# Side-chain replacements in an antibody against adenosylmethionine decarboxylase

A leucine near the end of a helix marked this site on adenosylmethionine decarboxylase from Actinomycetes, and both chains of the starting antibody Fv rested against it. All structures and outcomes described here were computed, not measured.

Target sequence: MIHAVYDMTGCDLATLSGEQLMAAMRDTALLLGCTIRTQLIEPFQPHGATCVLVLAESHILVSTWPESGLAHLDVFTCRADVDPDEAIGPLLAALGGQVRNAQRVPRLAPE

Starting antibody: VH: QITLKESGPTLVKPTQTLTLTCTVSGFSLANFLIHWIRQPPGKALEWLGVIHGSTAIHYNAAFMSRLTITKDNSKNQVVLTMNNMDPVDTATYYCARVEIAYGFFAYWGQGTLVTVSS VL: DIQMTQSPSSLSASVGDRVTITCKASQDILNILAWYQQKPGKAPKLLIYDASKRFTGVPDRFSGSGYGTDFTFTISSLQPEDIATYFCQQIISIPWTFGQGTKLEIK

The predicted pose of the binder on its target:
Amino acid sequence: MIHAVYDMTGCDLATLSGEQLMAAMRDTALLLGCTIRTQLIEPFQPHGATCVLVLAESHILVSTWPESGLAHLDVFTCRADVDPDEAIGPLLAALGGQVRNAQRVPRLAPE
Amino acid sequence: QITLKESGPTLVKPTQTLTLTCTVSGFSLANFLIHWIRQPPGKALEWLGVIHGSTAIHYNAAFMSRLTITKDNSKNQVVLTMNNMDPVDTATYYCARVEIAYGFFAYWGQGTLVTVSS
Amino acid sequence: DIQMTQSPSSLSASVGDRVTITCKASQDILNILAWYQQKPGKAPKLLIYDASKRFTGVPDRFSGSGYGTDFTFTISSLQPEDIATYFCQQIISIPWTFGQGTKLEIK
Repeated sequence: MIHAVYDMTGCDLATLSGEQLMAAMRDTALLLGCTIRTQLIEPFQPHGATCVLVLAESHILVSTWPESGLAHLDVFTCRADVDPDEAIGPLLAALGGQVRNAQRVPRLAPE
Repeated sequence: QITLKESGPTLVKPTQTLTLTCTVSGFSLANFLIHWIRQPPGKALEWLGVIHGSTAIHYNAAFMSRLTITKDNSKNQVVLTMNNMDPVDTATYYCARVEIAYGFFAYWGQGTLVTVSS
Repeated sequence: DIQMTQSPSSLSASVGDRVTITCKASQDILNILAWYQQKPGKAPKLLIYDASKRFTGVPDRFSGSGYGTDFTFTISSLQPEDIATYFCQQIISIPWTFGQGTKLEIK
């Protein structure tokens, strides 16, 4: 199981709604080959949001800070056949920035 | 302006292989998912599969044994290949792209009718 | 696979009538459902996304509602140009699936 995290900077977040971000997260779920179980958009005050997409045995989480052009991406997947770097393409297109940091944390698989 | 256009043969004999090409313009093919969908006459749309990047990502399990989707970013083309065609495969074939802000199909080709008959 | 079942399969109505079409999913799809309009020989047009939101340029007479398994599409005052087949779609799970359509005609 892989837990991939990404920091994006220089993102164009001024006009990006939580709903638009969720649509990009659903495309990432499709590329992971995962069924969607639930979705949550939690707005921050005064700006930004945390969006969570719960998948069958996986999840995607994105938090945005429009004033800083910063986004945090979190992709947890039990799918060994899909590289998270390939699946986040729709998120990169929607956010418009660049990946500055990326880290992968291997997680123990359930038996 | 975003456009998609399907091209290929309109008549195929049973057991032959169908090859259809979707030519796109107005966006970078490398950055977007392209779907293939078909509609038998008078019936519901059927999703066939999706490709992102240089390889097929997912197929509808009902077709995956005889379906291949490939793409060539330099030609702005996505190619559908379906082996062992049968009269029940007679349909209008579409390529489509989602609208990135909504995740549903906002951009469709005009479609091409493929008739499978002996 | 998630089955999408529409009702009715066909409908005749007069200009100015309120038209209602329903779509039922075989399992919970949250609000992740779209409605399309398709005229003969043409590609579908997206009308409603996320169950209730109008796509850009879609007239106010078109609306949608629902969550979970039961969804409704409404034309508040039917116009002559609304003659078409209407269908729903889910994108929660592959294969993505469509309703069989409702053919709408003017009396």

Numbering ran sequentially along each chain, without an antibody numbering scheme. The leucine was target L30, and it formed a hydrophobic patch with target L31. The light chain also reached target R26 and the stretch from T35 to Q39. Each design was built on the best so far, the incumbent, and its replacements were carried forward only if it ranked higher.

## Design 1: heavy-chain I57Q and light-chain S93F

Introducing heavy-chain I57Q and light-chain S93F sharply lowered predicted affinity. Heavy-chain I57 had made no stable contact, whereas light-chain S93 in CDR-L3 had packed against target T35 and hydrogen-bonded to it. Phenylalanine cannot supply that bond, but the variant could not be placed reliably on the target, and neither replacement was tested alone.

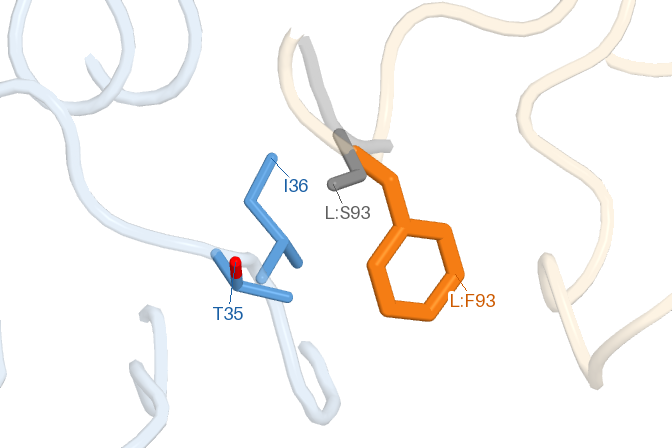
Light-chain S93F is shown beside target T35 and I36, with the old side chain gray, the new one orange and target residues blue. Dashes in these pictures mark polar contacts in a single prediction; a bond that most other predictions lack is treated as absent in the text.

## Design 2: heavy-chain H58R

Under heavy-chain H58R, predicted affinity went up. The CDR-H2 histidine had touched target G33 and hydrogen-bonded to the backbone of target L31. Arginine kept both contacts, adding a bond to the backbone of target L32 and a salt bridge with target D81. Its reach and charge apparently outweighed any repulsion from nearby target R79. This design became the incumbent.

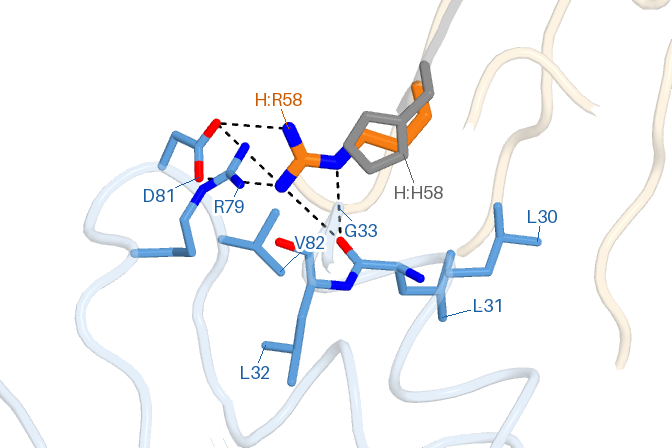
Heavy-chain H58R is shown with target L31, L32, G33, R79 and D81.

## Design 3: heavy-chain G53K

In the heavy-chain G53K variant, modelled binding was about as strong as in the incumbent. Glycine had only grazed target E86, and lysine formed a salt bridge with it. However, the backbones of heavy-chain S54 and T55 lost their hydrogen bonds to that glutamate, so gain and loss may have cancelled.

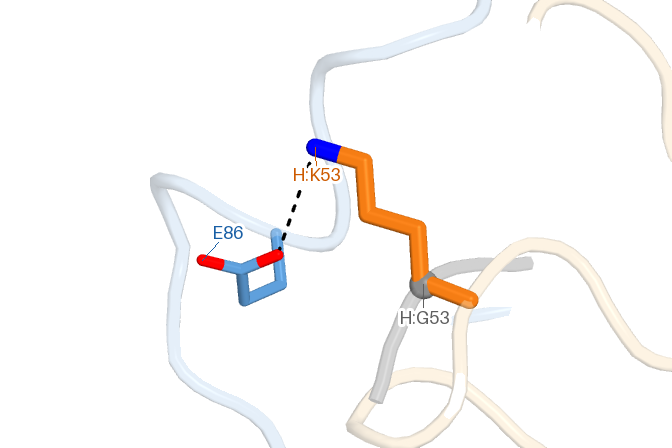
Heavy-chain G53K is shown beside target E86.

## Design 4: heavy-chain I100Y

Introducing heavy-chain I100Y left predicted affinity about the same. The CDR-H3 isoleucine had rested on target A93 and A94, while tyrosine lay against target D27 and P90. The ring seemed to exchange one patch for another of similar value.

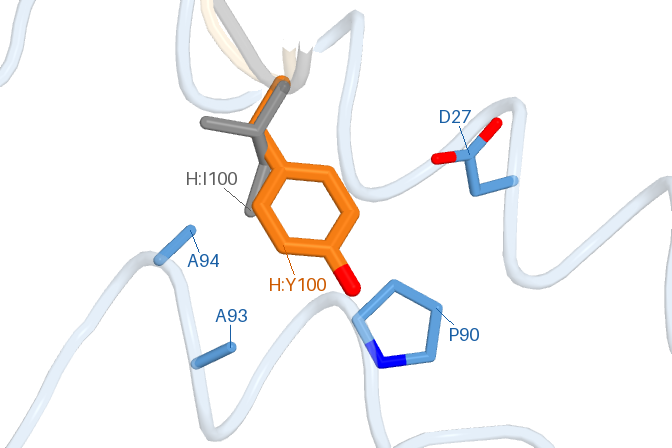
Heavy-chain I100Y is shown with target D27, P90, A93 and A94.

## Design 5: light-chain I32Y and I92N

Under light-chain I32Y and I92N, computed affinity went down. The CDR-L1 tyrosine preserved packing against target R26, I36 and Q39 and added a hydrogen bond to Q39. The CDR-L3 asparagine traded packing against target I36 for an extra bond to its backbone. Meanwhile, light-chain N31 and S93 lost their bonds to target Q39 and T35, respectively. The new polar contacts apparently did not repay these losses, though neither replacement could be blamed alone.

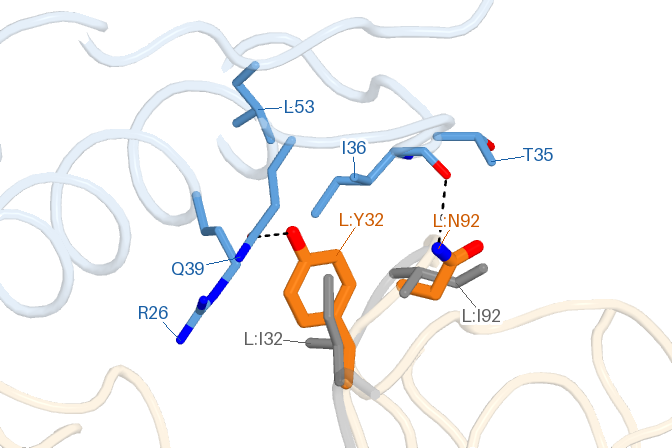
Light-chain I32Y and I92N are shown with target R26, T35, I36 and Q39.

## Design 6: light-chain I92V

In the light-chain I92V variant, predicted binding was stronger than in the incumbent. Valine, like isoleucine, packed against target I36 and shared a backbone-to-backbone hydrogen bond with it. Both side chains are hydrophobic and beta-branched, with valine one carbon smaller. The unchanged contacts did not explain the gain. The valine was carried forward.

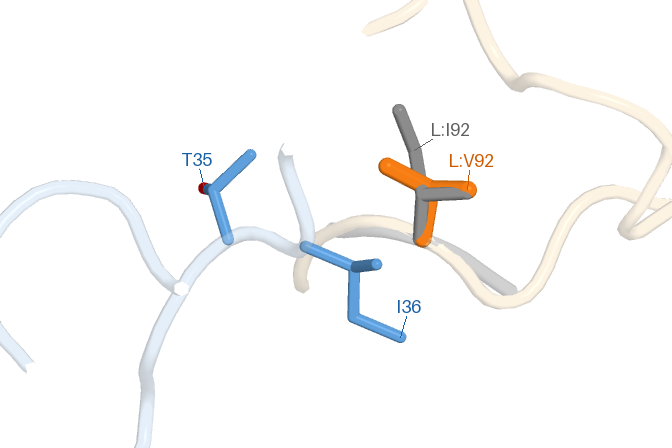
Light-chain I92V is shown beside target T35 and I36.

## Design 7: heavy-chain I100V and light-chain I32Y

Introducing heavy-chain I100V and light-chain I32Y greatly lowered predicted affinity. Valine settled against target Q20, which isoleucine had only brushed in this incumbent. Tyrosine lost the packing against target R26 and again bonded to target Q39, while light-chain N31 lost its own bond there. That repetition cast suspicion on the tyrosine, but no design isolated it.

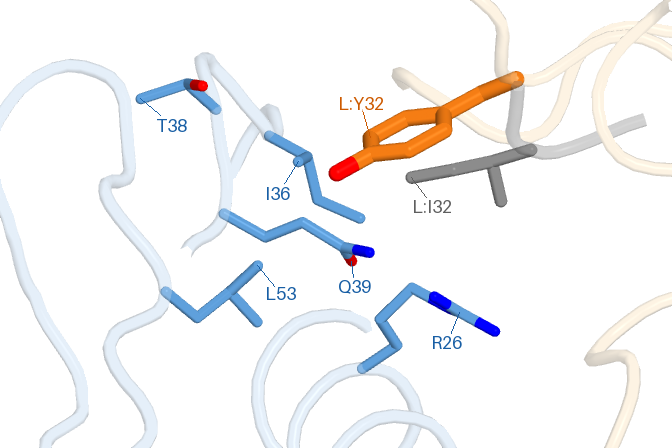
Light-chain I32Y is shown with target R26, I36, T38 and Q39.

## Design 8: heavy-chain A56G

Under heavy-chain A56G, modelled affinity fell. The CDR-H2 alanine had packed against target L31 while its backbone hydrogen-bonded to target E86. Glycine lost the bond and scarcely reached the leucine. Removing the methyl group probably cost hydrophobic contact and may also have loosened the loop.

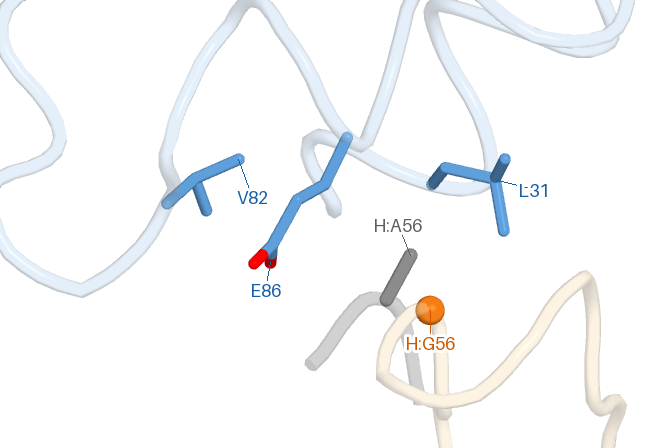
Heavy-chain A56G is shown with target L31, V82 and E86.

## Design 9: light-chain L30K

In the light-chain L30K variant, predicted binding was weaker than in the incumbent. This CDR-L1 leucine had lain against target T38 and Q39, whereas lysine only skimmed target R37 and T38. Light-chain N31 also lost its bond to target Q39, and light-chain I32 its packing against target R26. A flexible, positive side chain plausibly suited this arginine-bearing strand less well.

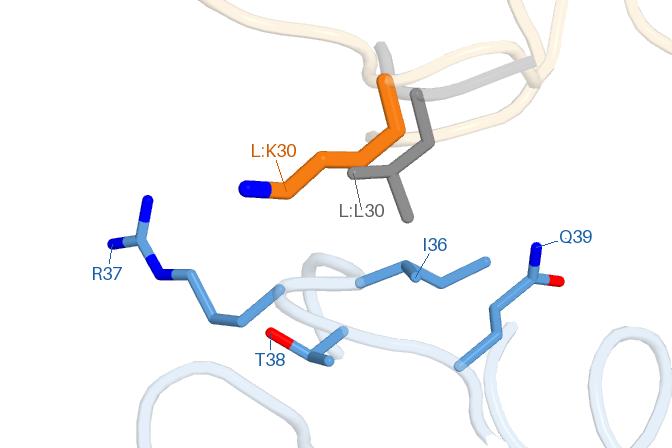
Light-chain L30K is shown with target I36, R37, T38 and Q39.

## Design 10: heavy-chain R58Y

Introducing heavy-chain R58Y steeply lowered computed affinity. Tyrosine still hydrogen-bonded to the target backbone, now at L31 and G33, but could not form the salt bridge with target D81. Heavy-chain A56 also lost its bond to target E86, and heavy-chain packing against target G89 and P90 diminished. Both the missing charge and the rigid ring may have contributed.

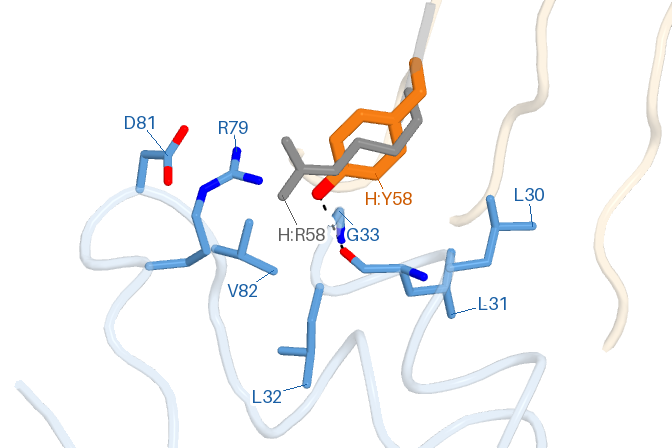
Heavy-chain R58Y is shown with target L31, L32, G33 and D81.

## Design 11: heavy-chain A56H

Under heavy-chain A56H, predicted affinity dropped. Histidine touched and hydrogen-bonded to target E86 but gave up alanine's packing against target L31. Heavy-chain S54 and T55 each lost a bond to the same glutamate. Together with the glycine result, this suggested a space sized for a methyl group.

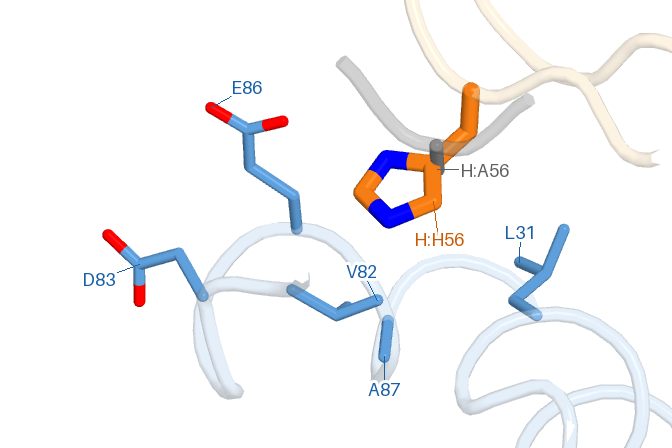
Heavy-chain A56H is shown with target L31, V82, D83 and E86.

## Design 12: heavy-chain H35F

In the heavy-chain H35F variant, modelled binding roughly matched the incumbent's. The CDR-H1 histidine had hardly reached target L30. Phenylalanine packed against it, and so did framework residue heavy-chain W47. The contacts did not explain why this extra hydrophobic packing brought no benefit.

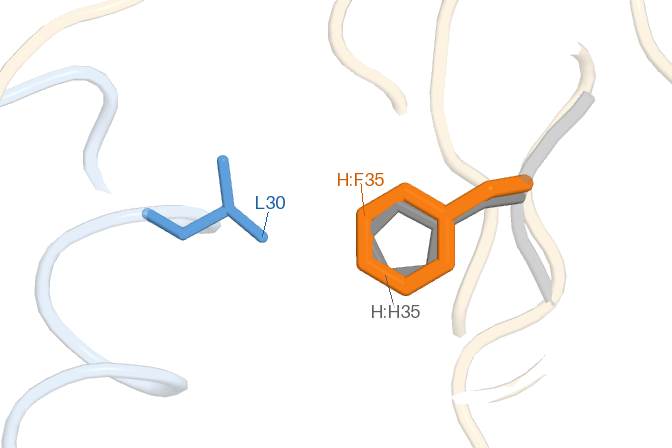
Heavy-chain H35F is shown beside target L30.

## Design 13: heavy-chain A101L

Introducing heavy-chain A101L raised predicted affinity. Leucine kept alanine's contact with target Q20, and neighboring heavy-chain I100 gained packing against target P90. The larger side chain may have seated CDR-H3 more snugly against the target helices. This design became the incumbent.

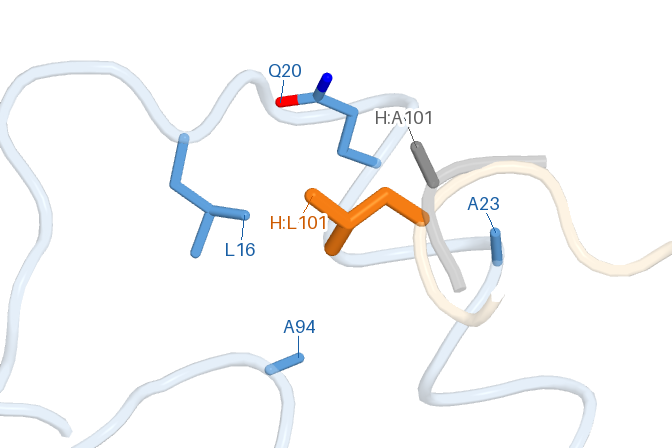
Heavy-chain A101L is shown with target L16, Q20, A23 and A94.

## Design 14: light-chain D50S and I94T

Under light-chain D50S and I94T, computed affinity went down sharply. Serine in CDR-L2 abolished the salt bridge with target R26, while threonine, like the isoleucine before it, made only glancing contact with target L30. Across the interface, heavy-chain S54 and T55 lost bonds to target E86. The missing salt bridge was a plausible cause, but the replacements were not tested separately.

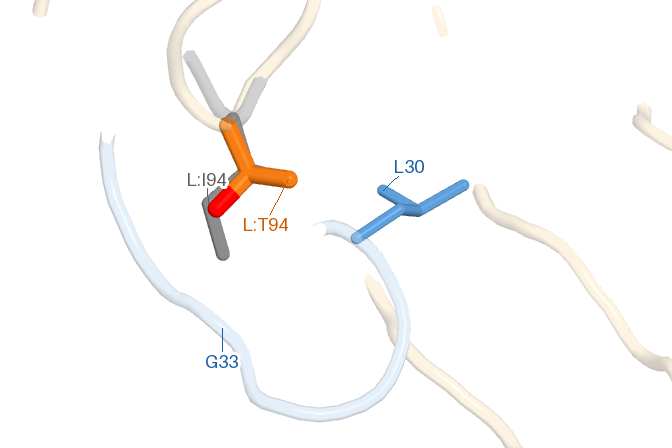
Light-chain I94T is shown with target L30 and G33.

## Design 15: heavy-chain S54P

In the heavy-chain S54P variant, predicted binding was about as strong as in the incumbent. Serine had bonded to target E86 through both backbone and side chain. Proline, lacking an amide hydrogen and a hydroxyl, merely brushed it. Its rigidity may have compensated for the lost bonds.

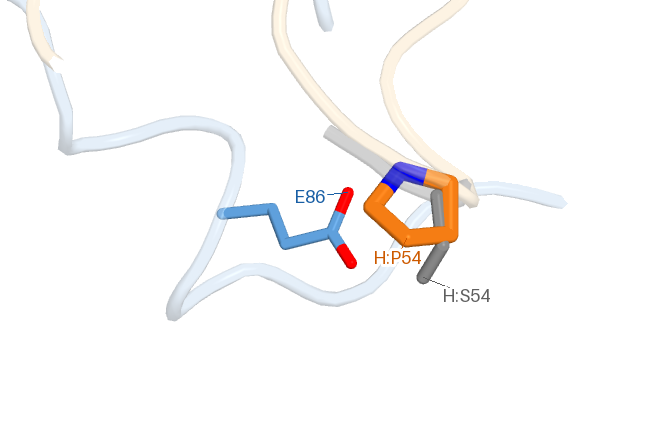
Heavy-chain S54P is shown beside target E86.

## Design 16: heavy-chain R58G

Introducing heavy-chain R58G lowered predicted affinity. Glycine made no lasting contact, forfeiting the salt bridge with target D81 and the bonds to the backbone of target L31 and L32. The setback was milder than tyrosine's against an earlier incumbent, hinting that an ill-fitting ring could cost more than an empty space.

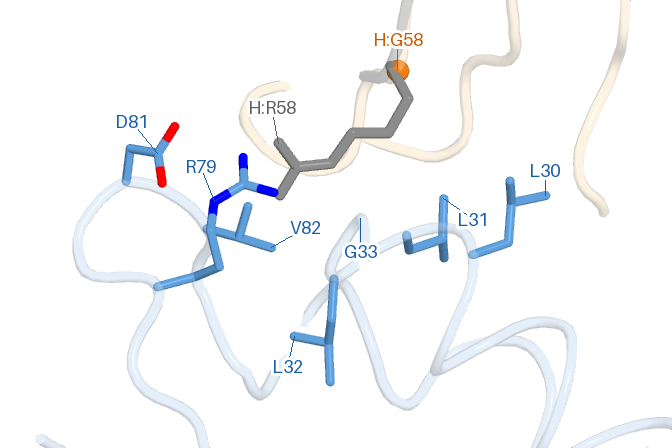
Heavy-chain R58G is shown with target L31, L32, G33 and D81.

## Design 17: heavy-chain S54P and Y102I

Under heavy-chain S54P and Y102I, modelled affinity went up. Proline again gave up serine's bonds to target E86, and the CDR-H3 isoleucine, like the tyrosine, only grazed target A23 and R26. Because proline alone had been neutral, the gain pointed to heavy-chain Y102I, by itself or in combination, although the contacts did not explain it. Both replacements were carried forward.

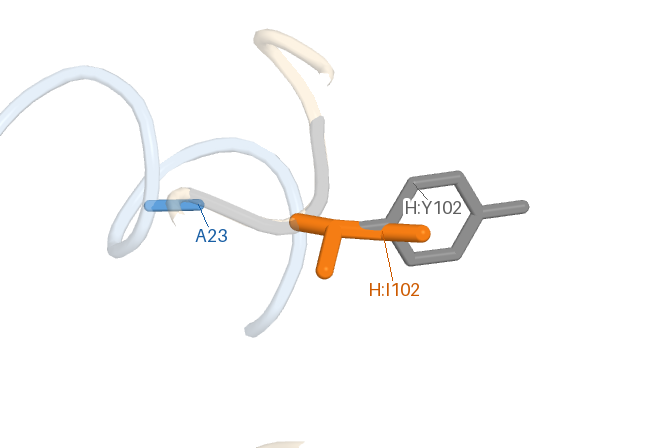
Heavy-chain Y102I is shown beside target A23.

## Design 18: heavy-chain I100L

In the heavy-chain I100L variant, predicted binding stayed about level with the incumbent's. Leucine kept the packing against target P90 and A93 and added target A94, while heavy-chain L101 reached target L16. As with tyrosine earlier, this surface appeared to tolerate a different shape without rewarding it.

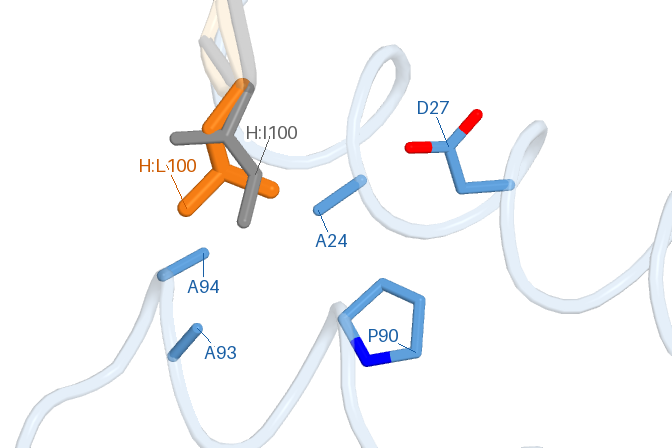
Heavy-chain I100L is shown with target P90, A93 and A94.

## The final design

Design 17 was the best overall, carrying heavy-chain S54P, H58R, A101L and Y102I with light-chain I92V. It was predicted to bind far better than the starting antibody, and its interface was modelled with confidence.

Final antibody: VH: QITLKESGPTLVKPTQTLTLTCTVSGFSLANFLIHWIRQPPGKALEWLGVIHGPTAIRYNAAFMSRLTITKDNSKNQVVLTMNNMDPVDTATYYCARVEILIGFFAYWGQGTLVTVSS VL: DIQMTQSPSSLSASVGDRVTITCKASQDILNILAWYQQKPGKAPKLLIYDASKRFTGVPDRFSGSGYGTDFTFTISSLQPEDIATYFCQQIVSIPWTFGQGTKLEIK

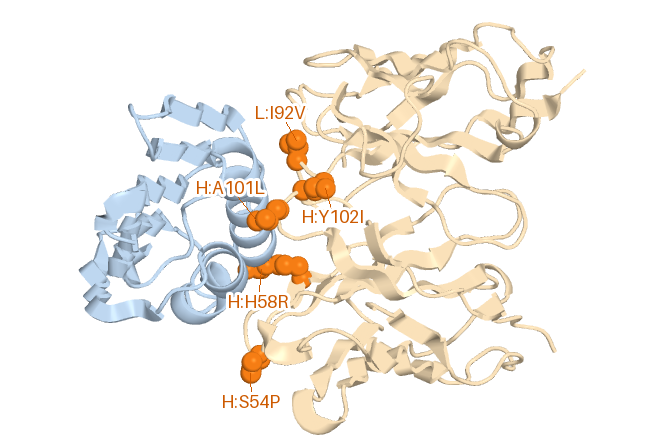
The final complex is shown with the target pale blue, the antibody pale orange and side chains that differ from the start as orange spheres.

## What this target wanted from a binder

The predictions favored a hydrophobic center bordered by specific polar contacts. Heavy-chain L33, W47, V50 and H52 and light-chain W96 covered target L30 and L31. Beside them, heavy-chain position 58 did best with arginine, which reached both the target backbone and target D81. Heavy-chain position 56 did best with alanine, which touched target L31 while joining heavy-chain T55 in bonding to target E86. In CDR-H3, the predictions preferred leucine at 101 and, alongside heavy-chain P54, isoleucine at 102, while position 100 accepted isoleucine, leucine or tyrosine.

On the light chain, the favored designs held aliphatic L30, I32 and V92 against the target stretch from I36 to Q39. They also kept hydrogen bonds from light-chain N31 and S93 to target Q39 and T35, and an acidic light-chain D50 opposite target R26, although these positions were never tested singly.

The predictions argued against tyrosine or glycine at heavy-chain 58, glycine or histidine at heavy-chain 56, lysine at light-chain 30 and, less certainly, tyrosine at light-chain 32. They gave no reward to a new hydrogen bond or salt bridge that came at the expense of those its neighbors already made.